The target is the coenzyme Q-binding protein COQ10 START domain-containing protein from Planktothricoides.

Target sequence: MMKISSVAIIIGYLTCFSLLANPLKNPARAEQITENQPLILAQKANHQKNATKVTGANGQYVAQMRINASPAEVWRVLTDYNNFNQFIPNVISSRLISADGNVKIIEQISERVLFGVPIQTRMRTQNRETYQQQINFNLISGDLSKLQGYWKIEPVGSGNGSANQVLLTYQVEAQPPSGVPAAFFYDIFKNSLEPTLNAIRQAAEN

Starting binder: SVADLSDEEIAELIEEYAENPDEFPFTDDDKRFLKIMKRQMDKNPEARDFVVSYFRGILEAREERLEEAEEEE

A model of the two together, with the target as the first chain:
Amino acid sequence: MMKISSVAIIIGYLTCFSLLANPLKNPARAEQITENQPLILAQKANHQKNATKVTGANGQYVAQMRINASPAEVWRVLTDYNNFNQFIPNVISSRLISADGNVKIIEQISERVLFGVPIQTRMRTQNRETYQQQINFNLISGDLSKLQGYWKIEPVGSGNGSANQVLLTYQVEAQPPSGVPAAFFYDIFKNSLEPTLNAIRQAAEN
Amino acid sequence: SVADLSDEEIAELIEEYAENPDEFPFTDDDKRFLKIMKRQMDKNPEARDFVVSYFRGILEAREERLEEAEEEE
Repeated sequence: MMKISSVAIIIGYLTCFSLLANPLKNPARAEQITENQPLILAQKANHQKNATKVTGANGQYVAQMRINASPAEVWRVLTDYNNFNQFIPNVISSRLISADGNVKIIEQISERVLFGVPIQTRMRTQNRETYQQQINFNLISGDLSKLQGYWKIEPVGSGNGSANQVLLTYQVEAQPPSGVPAAFFYDIFKNSLEPTLNAIRQAAEN
Repeated sequence: SVADLSDEEIAELIEEYAENPDEFPFTDDDKRFLKIMKRQMDKNPEARDFVVSYFRGILEAREERLEEAEEEE
């Protein structure tokens, strides 16, 4: 009989790009109500315009956001494979294992402690890079039955390396390990997407 | 012991914890996960059965870790 703890561990494995972790809130901004109401309204409108939009169901999702950074800066963040553990929540190790031209193999280990129980997820992906434009990825090995998709960088406007805003698109198909009910997995996975994109935006706009 | 808890008792723990998360020494991750479990329990009976089984597994893993820590004394 498989132990019930194995089922608990499987759900924690969603955390490789998982975002059950809380991105750091900026509470100082929540307390700053001033008489500069037109500026506050403009900032609120920009926040809504730049907010992460997530659509999709059944393991197939598209998440989009605007990032106030150049394509080069967004690319630098998305390809900083050895340093994801420094800014992506719950990633405790991220390593570029091999590179062959534009094809990269990355290994990531994520960890989340739930109710005092450490849960780790190990994954290897192949990332095929189109410089400053797109990263196509697929799972090579790890704790999901499928993970594949792309990151796409689109400059806002006429677009080049000098643009100061990007539309970032994350398209993904993810499927649960054997023995995990699909509806439960899909809910957790979908809710993890916005925090991941927010961490990337924060790192790029830094 | 977690083995002595019925599935209904596990479900009641999830409900109590999710409705009163600040009354317990939960981390932010624990609280977020409680909300997810509660939402899934409310969808349909199959999701409820899975969530109950899942939380039981967490509690059993926690119990095993506590027993191991006592043996290292």

Every structure and outcome here comes from computer prediction, and none has been measured in an experiment.

We begin with p.Ser53Ala, in the binder's third helix, where the serine has no lasting contact with the target. For binding, the substitution is predicted to be inconsequential. The pose shifts and the alanine just grazes target Val7, so there is probably little to gain or lose here. The starting design remains our incumbent, the best so far.

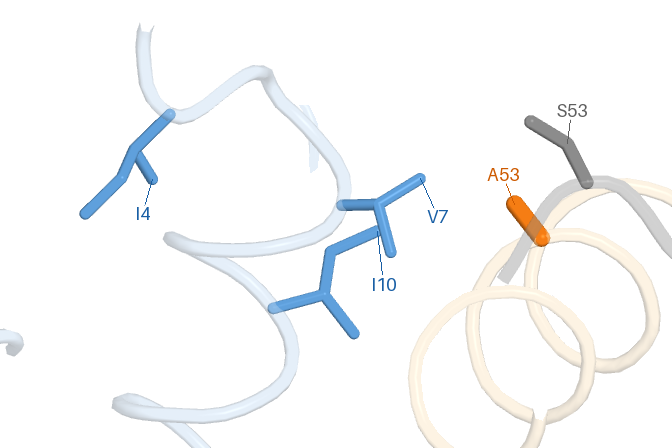
Here is p.Ser53Ala near target Ile4, Val7 and Ile10, with the old side chain gray, the new one orange and target residues blue. The close-ups each come from a single predicted structure, whose polar contacts are dashed; the discussion ignores those that don't recur across predictions.

Next we pair p.Ala47Gly with p.Tyr54Lys in the same helix. Ala47 makes no consistent contact, while Tyr54 rests against target Ile11. In the model, this mutant performs like the incumbent. The binder repositions, the glycine stays uninvolved, and the lysine only brushes target Val7 and Ile10. The tyrosine's packing looks dispensable, but neither substitution is kept.

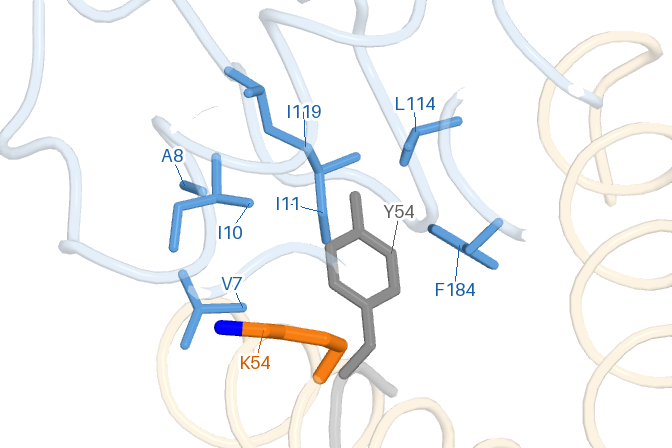
This is p.Tyr54Lys beside target Val7, Ile10 and Ile11.

Now take p.Tyr54Glu with p.Arg65Tyr, replacing the tyrosine on target Ile11 and, farther along the helix, an arginine lying against target Pro118. The mutant is predicted to engage the target as strongly as the incumbent does. Glu54 skims target Val7 and Ile10, and Tyr65 takes over the contact with Pro118. A proline ring can plausibly accept either an aromatic ring or an arginine's carbon chain.

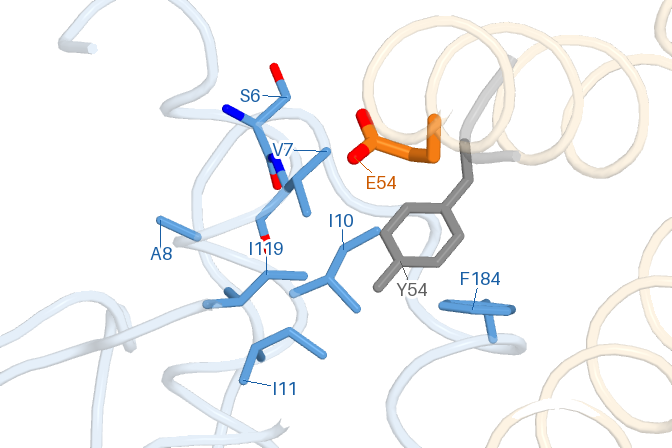
We see p.Tyr54Glu with target Val7, Ile10 and Ile11.

In the binder's second helix, p.Asp29Val replaces an aspartate that forms a salt bridge with target Arg112. Predicted binding remains comparable. The valine packs against that same arginine, and binder Phe33 picks up target Leu14. Nonpolar contact may make up for the lost charge pair, or the bridge may have been worth little. We keep the incumbent.

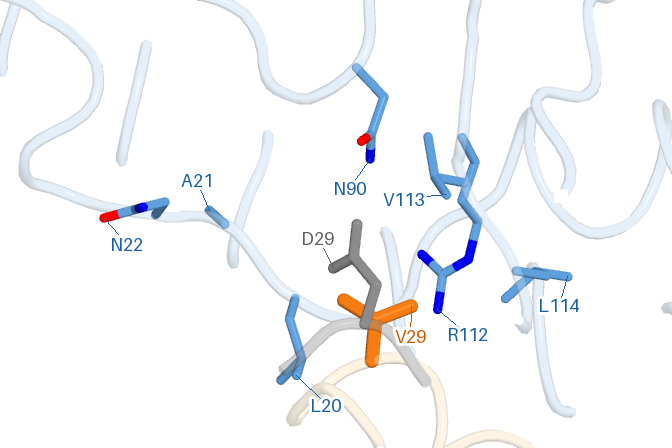
This view shows p.Asp29Val near target Asn22, Arg112 and Leu114.

Back in the third helix, we combine p.Gly57Leu and p.Ile58Val. The glycine has no regular partner, and the isoleucine leans on Phe115, in a target loop. The pair is computed to make no real difference to binding. In a shifted pose, Leu57 finds no partner either, while Val58 still reaches Phe115, suggesting that a smaller branched side chain can do this job.

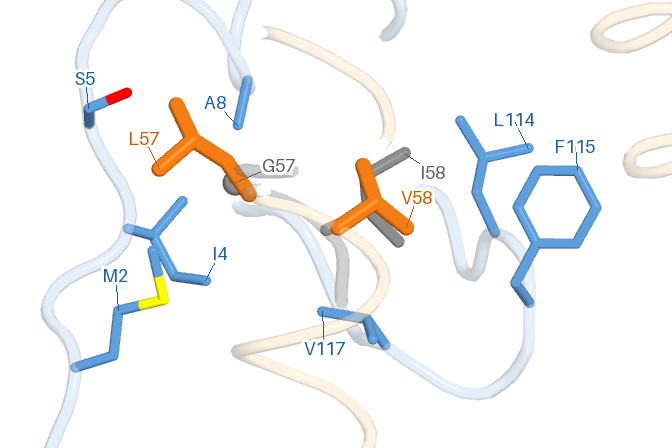
Here are p.Gly57Leu and p.Ile58Val with target Leu114, Phe115 and Val117.

The next mutant carries p.Asp30Ile and p.Phe50Tyr. Asp30, in the second helix, packs against target Phe115 and hydrogen-bonds to its backbone. Phe50, in the third, touches target Pro181 and Phe184. This binder is predicted to underperform the incumbent, so we set it aside. The pose moves, Ile30 keeps the packing without the hydrogen bond, and Tyr50 holds Pro181 but loses Phe184. An added hydroxyl may suit that nonpolar patch poorly, though either substitution could be responsible.

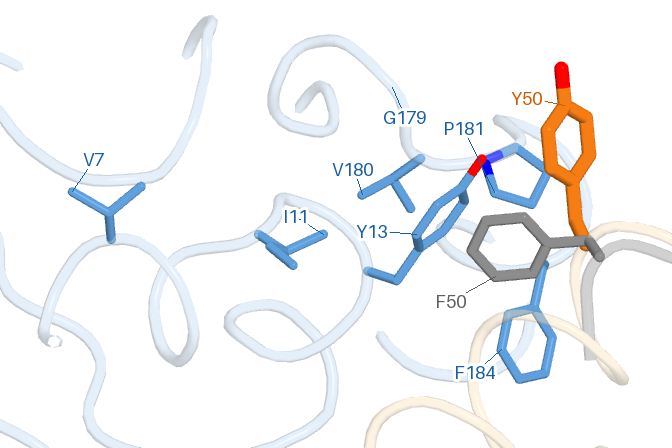
This is p.Phe50Tyr among target Val180, Pro181 and Phe184.

With p.Asp30Phe, we change only that aspartate, with its packing and backbone hydrogen bond to target Phe115. The modelled mutant holds the target about as strongly as the incumbent. Phe30 packs on Phe115, and as the pose adjusts, binder Tyr17, Leu59 and Arg62 join it while Leu34 drops away. So the hydrogen bond seems replaceable, at least with this extra packing. That casts some suspicion on Tyr50 in the previous mutant, without settling the matter.

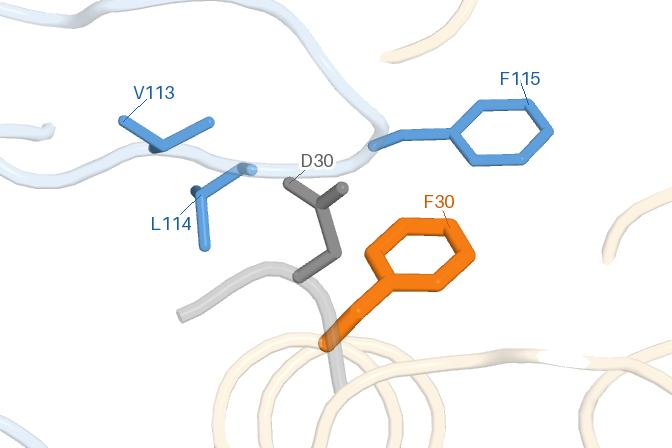
We see p.Asp30Phe beside target Val113, Leu114 and Phe115.

Now consider p.Phe55Asp with p.Glu64Pro, both in the third helix. Phe55 sits against target Phe115, and Glu64 lightly brushes target Lys3. Computed binding stays comparable, and the incumbent stands. Neither new residue keeps a contact, and the binder resettles: its Gln40 and Val51 leave target Phe184, while its Phe33, Ile36 and Gln40 gain target Phe184, Asp187 and Ala183, respectively. That rearrangement may offset two chemically drastic changes.

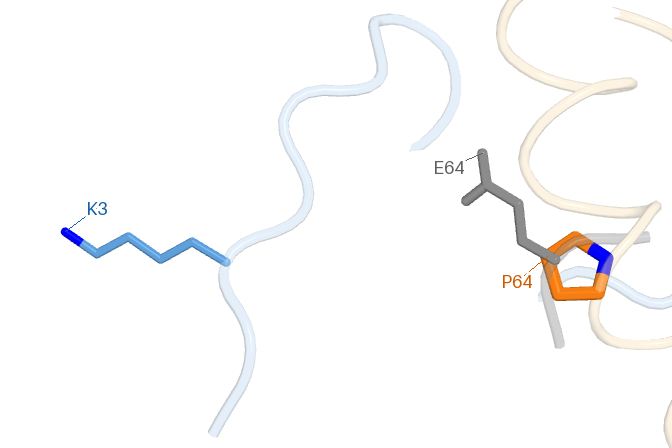
This view shows p.Glu64Pro near target Lys3.

Here we try p.Tyr54Glu alone, again removing the ring that lies on target Ile11. The predicted effect on binding is negligible. The pose shifts, and the glutamate only grazes target Val7. Neither charge has helped here, perhaps because this nonpolar stretch offers no complementary partner.

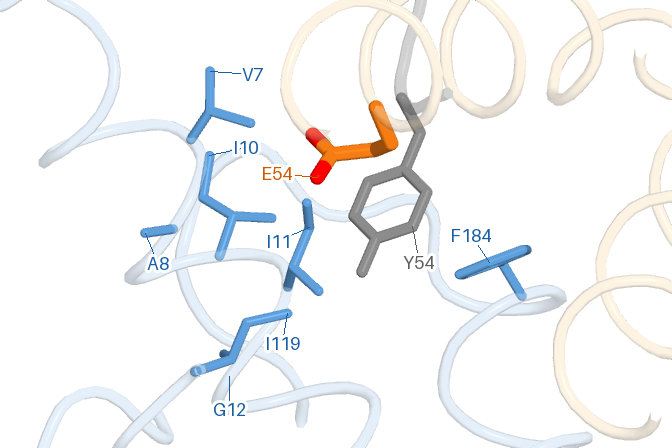
Here is p.Tyr54Glu with target Val7, Ile10 and Ile11.

Then we combine p.Lys35Ala and p.Tyr54Thr. Lys35, in the second helix, has no stable target contact, and Tyr54 packs on target Ile11. This binder is predicted to outperform the incumbent, and it takes over, with both substitutions carried forward. Ala35 makes no contact, while Thr54, in a shifted pose, settles against target Ile10. A short, branched side chain may fit where lysine and glutamate only skimmed the surface. But alanine also favors helices, and we cannot divide the credit.

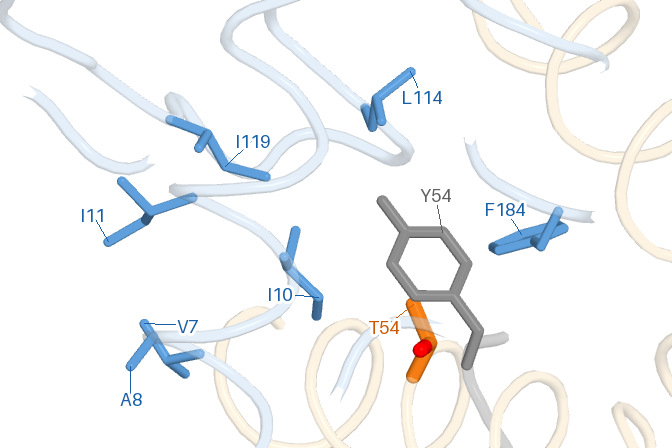
This is p.Tyr54Thr beside target Val7, Ile10 and Ile11.

On this new background comes p.Glu60Pro, at a third-helix position with no persistent target contact. The mutant is predicted to engage the target far less strongly than the incumbent. The proline makes no contact either. Binder Arg65 loses target Val117, while binder Met37 gains target Phe115. Proline lacks the backbone hydrogen a helix needs, so it may distort this one. Proline was tolerated at 64, but that mutant had another change, and the site lies nearer the helix's end.

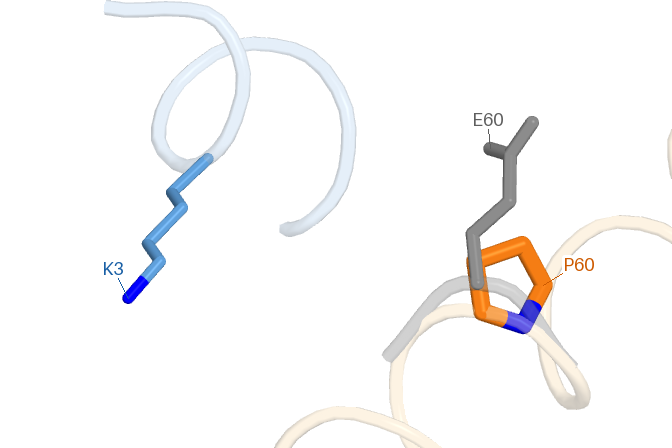
We see p.Glu60Pro with target Lys3.

Next are p.Arg39Ser and p.Arg56Met. Arg39, in the second helix, forms a salt bridge with target Asp187, whereas Arg56, in the third, has no steady partner. Predicted binding deteriorates, and both substitutions are dropped. Neither new residue holds a target contact. The lost bridge is the likeliest cause, since serine is short and uncharged, although we have not tested it separately.

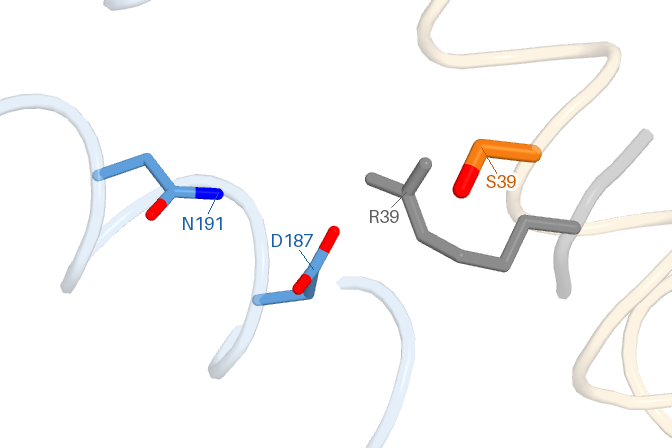
This view shows p.Arg39Ser near target Asp187 and Asn191.

With p.Glu64Ala, we trim a glutamate that makes no lasting contact in the current incumbent. For modelled binding, this is inconsequential. The alanine is equally uninvolved and suits a helix, which probably explains why so little happens. We keep the glutamate.

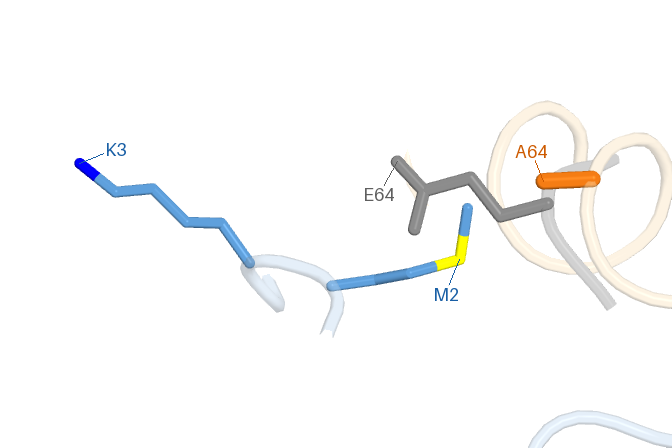
Here is p.Glu64Ala near target Met2 and Lys3.

We return to the binder's Phe55, whose ring lies on target Phe115, with p.Phe55Val. The computed mutant underperforms the incumbent. Valine no longer reaches Phe115, and a new salt bridge from binder Lys43 to target Asp187 does not make up the difference. The aromatic contact seems useful in this pose. Aspartate lost it without penalty earlier, but in a different background, with a second substitution and a rearranged interface.

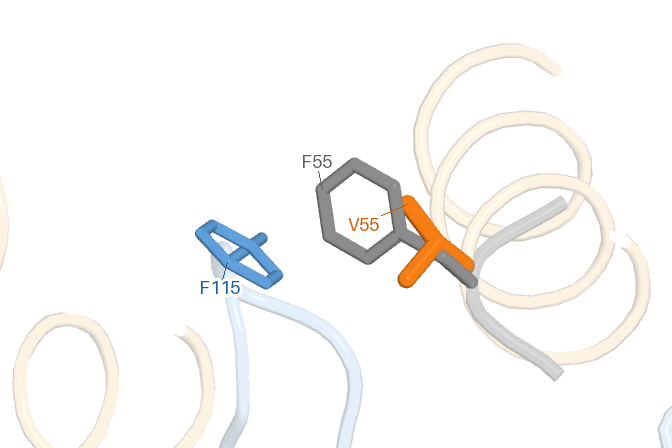
This is p.Phe55Val opposite target Phe115.

Farther along that helix, p.Arg62Gln replaces an arginine that now both packs against target Phe115 and hydrogen-bonds to its backbone. The mutant is expected to bind as strongly as the incumbent, which stays in place. Glutamine preserves the hydrogen bond but gives up the packing, and binder Arg65 loses target Val117. A hydrogen-bond donor may be enough here, even without a positive charge.

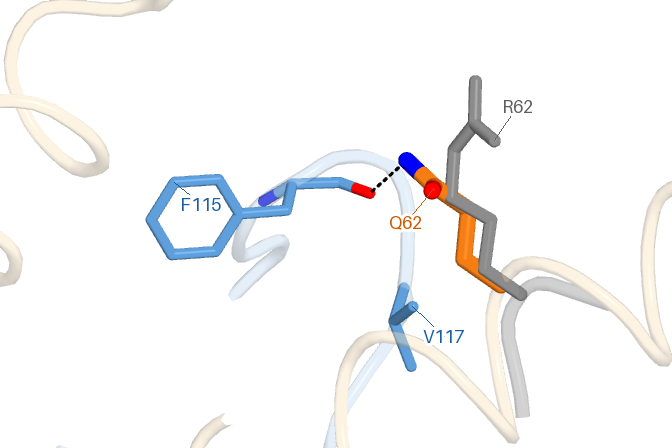
We see p.Arg62Gln beside target Phe115 and Val117.

In the second helix, p.Gln40Asn shortens a glutamine that packs against target Phe184 and Asp187 and hydrogen-bonds to the latter. Predicted binding improves, and this mutant becomes the incumbent. Asparagine keeps the Phe184 packing and the Asp187 hydrogen bond, and adds a hydrogen bond to the backbone of Phe184. Being a methylene shorter probably places the amide better against this target helix, with less flexibility to lose on binding.

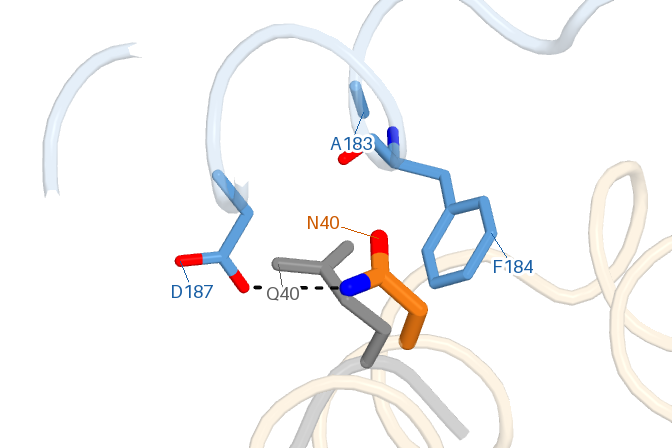
This view shows p.Gln40Asn with target Ala183, Phe184 and Asp187.

That makes our overall best the binder carrying p.Lys35Ala, p.Gln40Asn and p.Tyr54Thr. Its modelled interface is confident, and it is predicted to bind far better than the starting design.

Final binder: SVADLSDEEIAELIEEYAENPDEFPFTDDDKRFLAIMKRNMDKNPEARDFVVSTFRGILEAREERLEEAEEEE

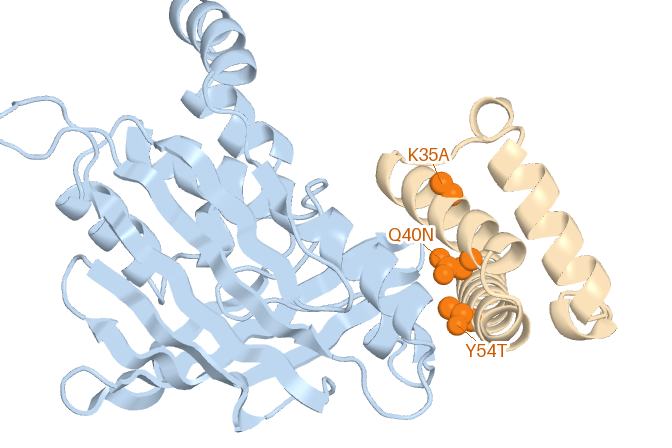
Here is the whole final complex, with the target pale blue, the binder pale orange and the side chains that differ from the start as orange spheres.

So what does this target want? The predictions favor nonpolar cover for its two phenylalanines. Target Phe115 is surrounded by binder Phe26, Asp30, Leu34, Met37, Phe55, Ile58 and Arg62. Target Phe184 meets binder Phe33, Ile36, Met37, Asn40, Phe50 and Val51, with Phe50 also covering target Val180 and Pro181.

Beside that core, they favor a short amide at binder position 40 and, less certainly, arginine at 39, both addressing target Asp187. Threonine at 54, against target Ile10, is favored in company with alanine at 35. Binder positions 29, 30, 53, 62 and 64 tolerate some change without predicted gain.

The predictions argue against proline at 60, in the middle of the third helix, and against shrinking Phe55 to valine. With the caution due to paired substitutions, they also discourage losing the Arg39 salt bridge or adding a hydroxyl to Phe50.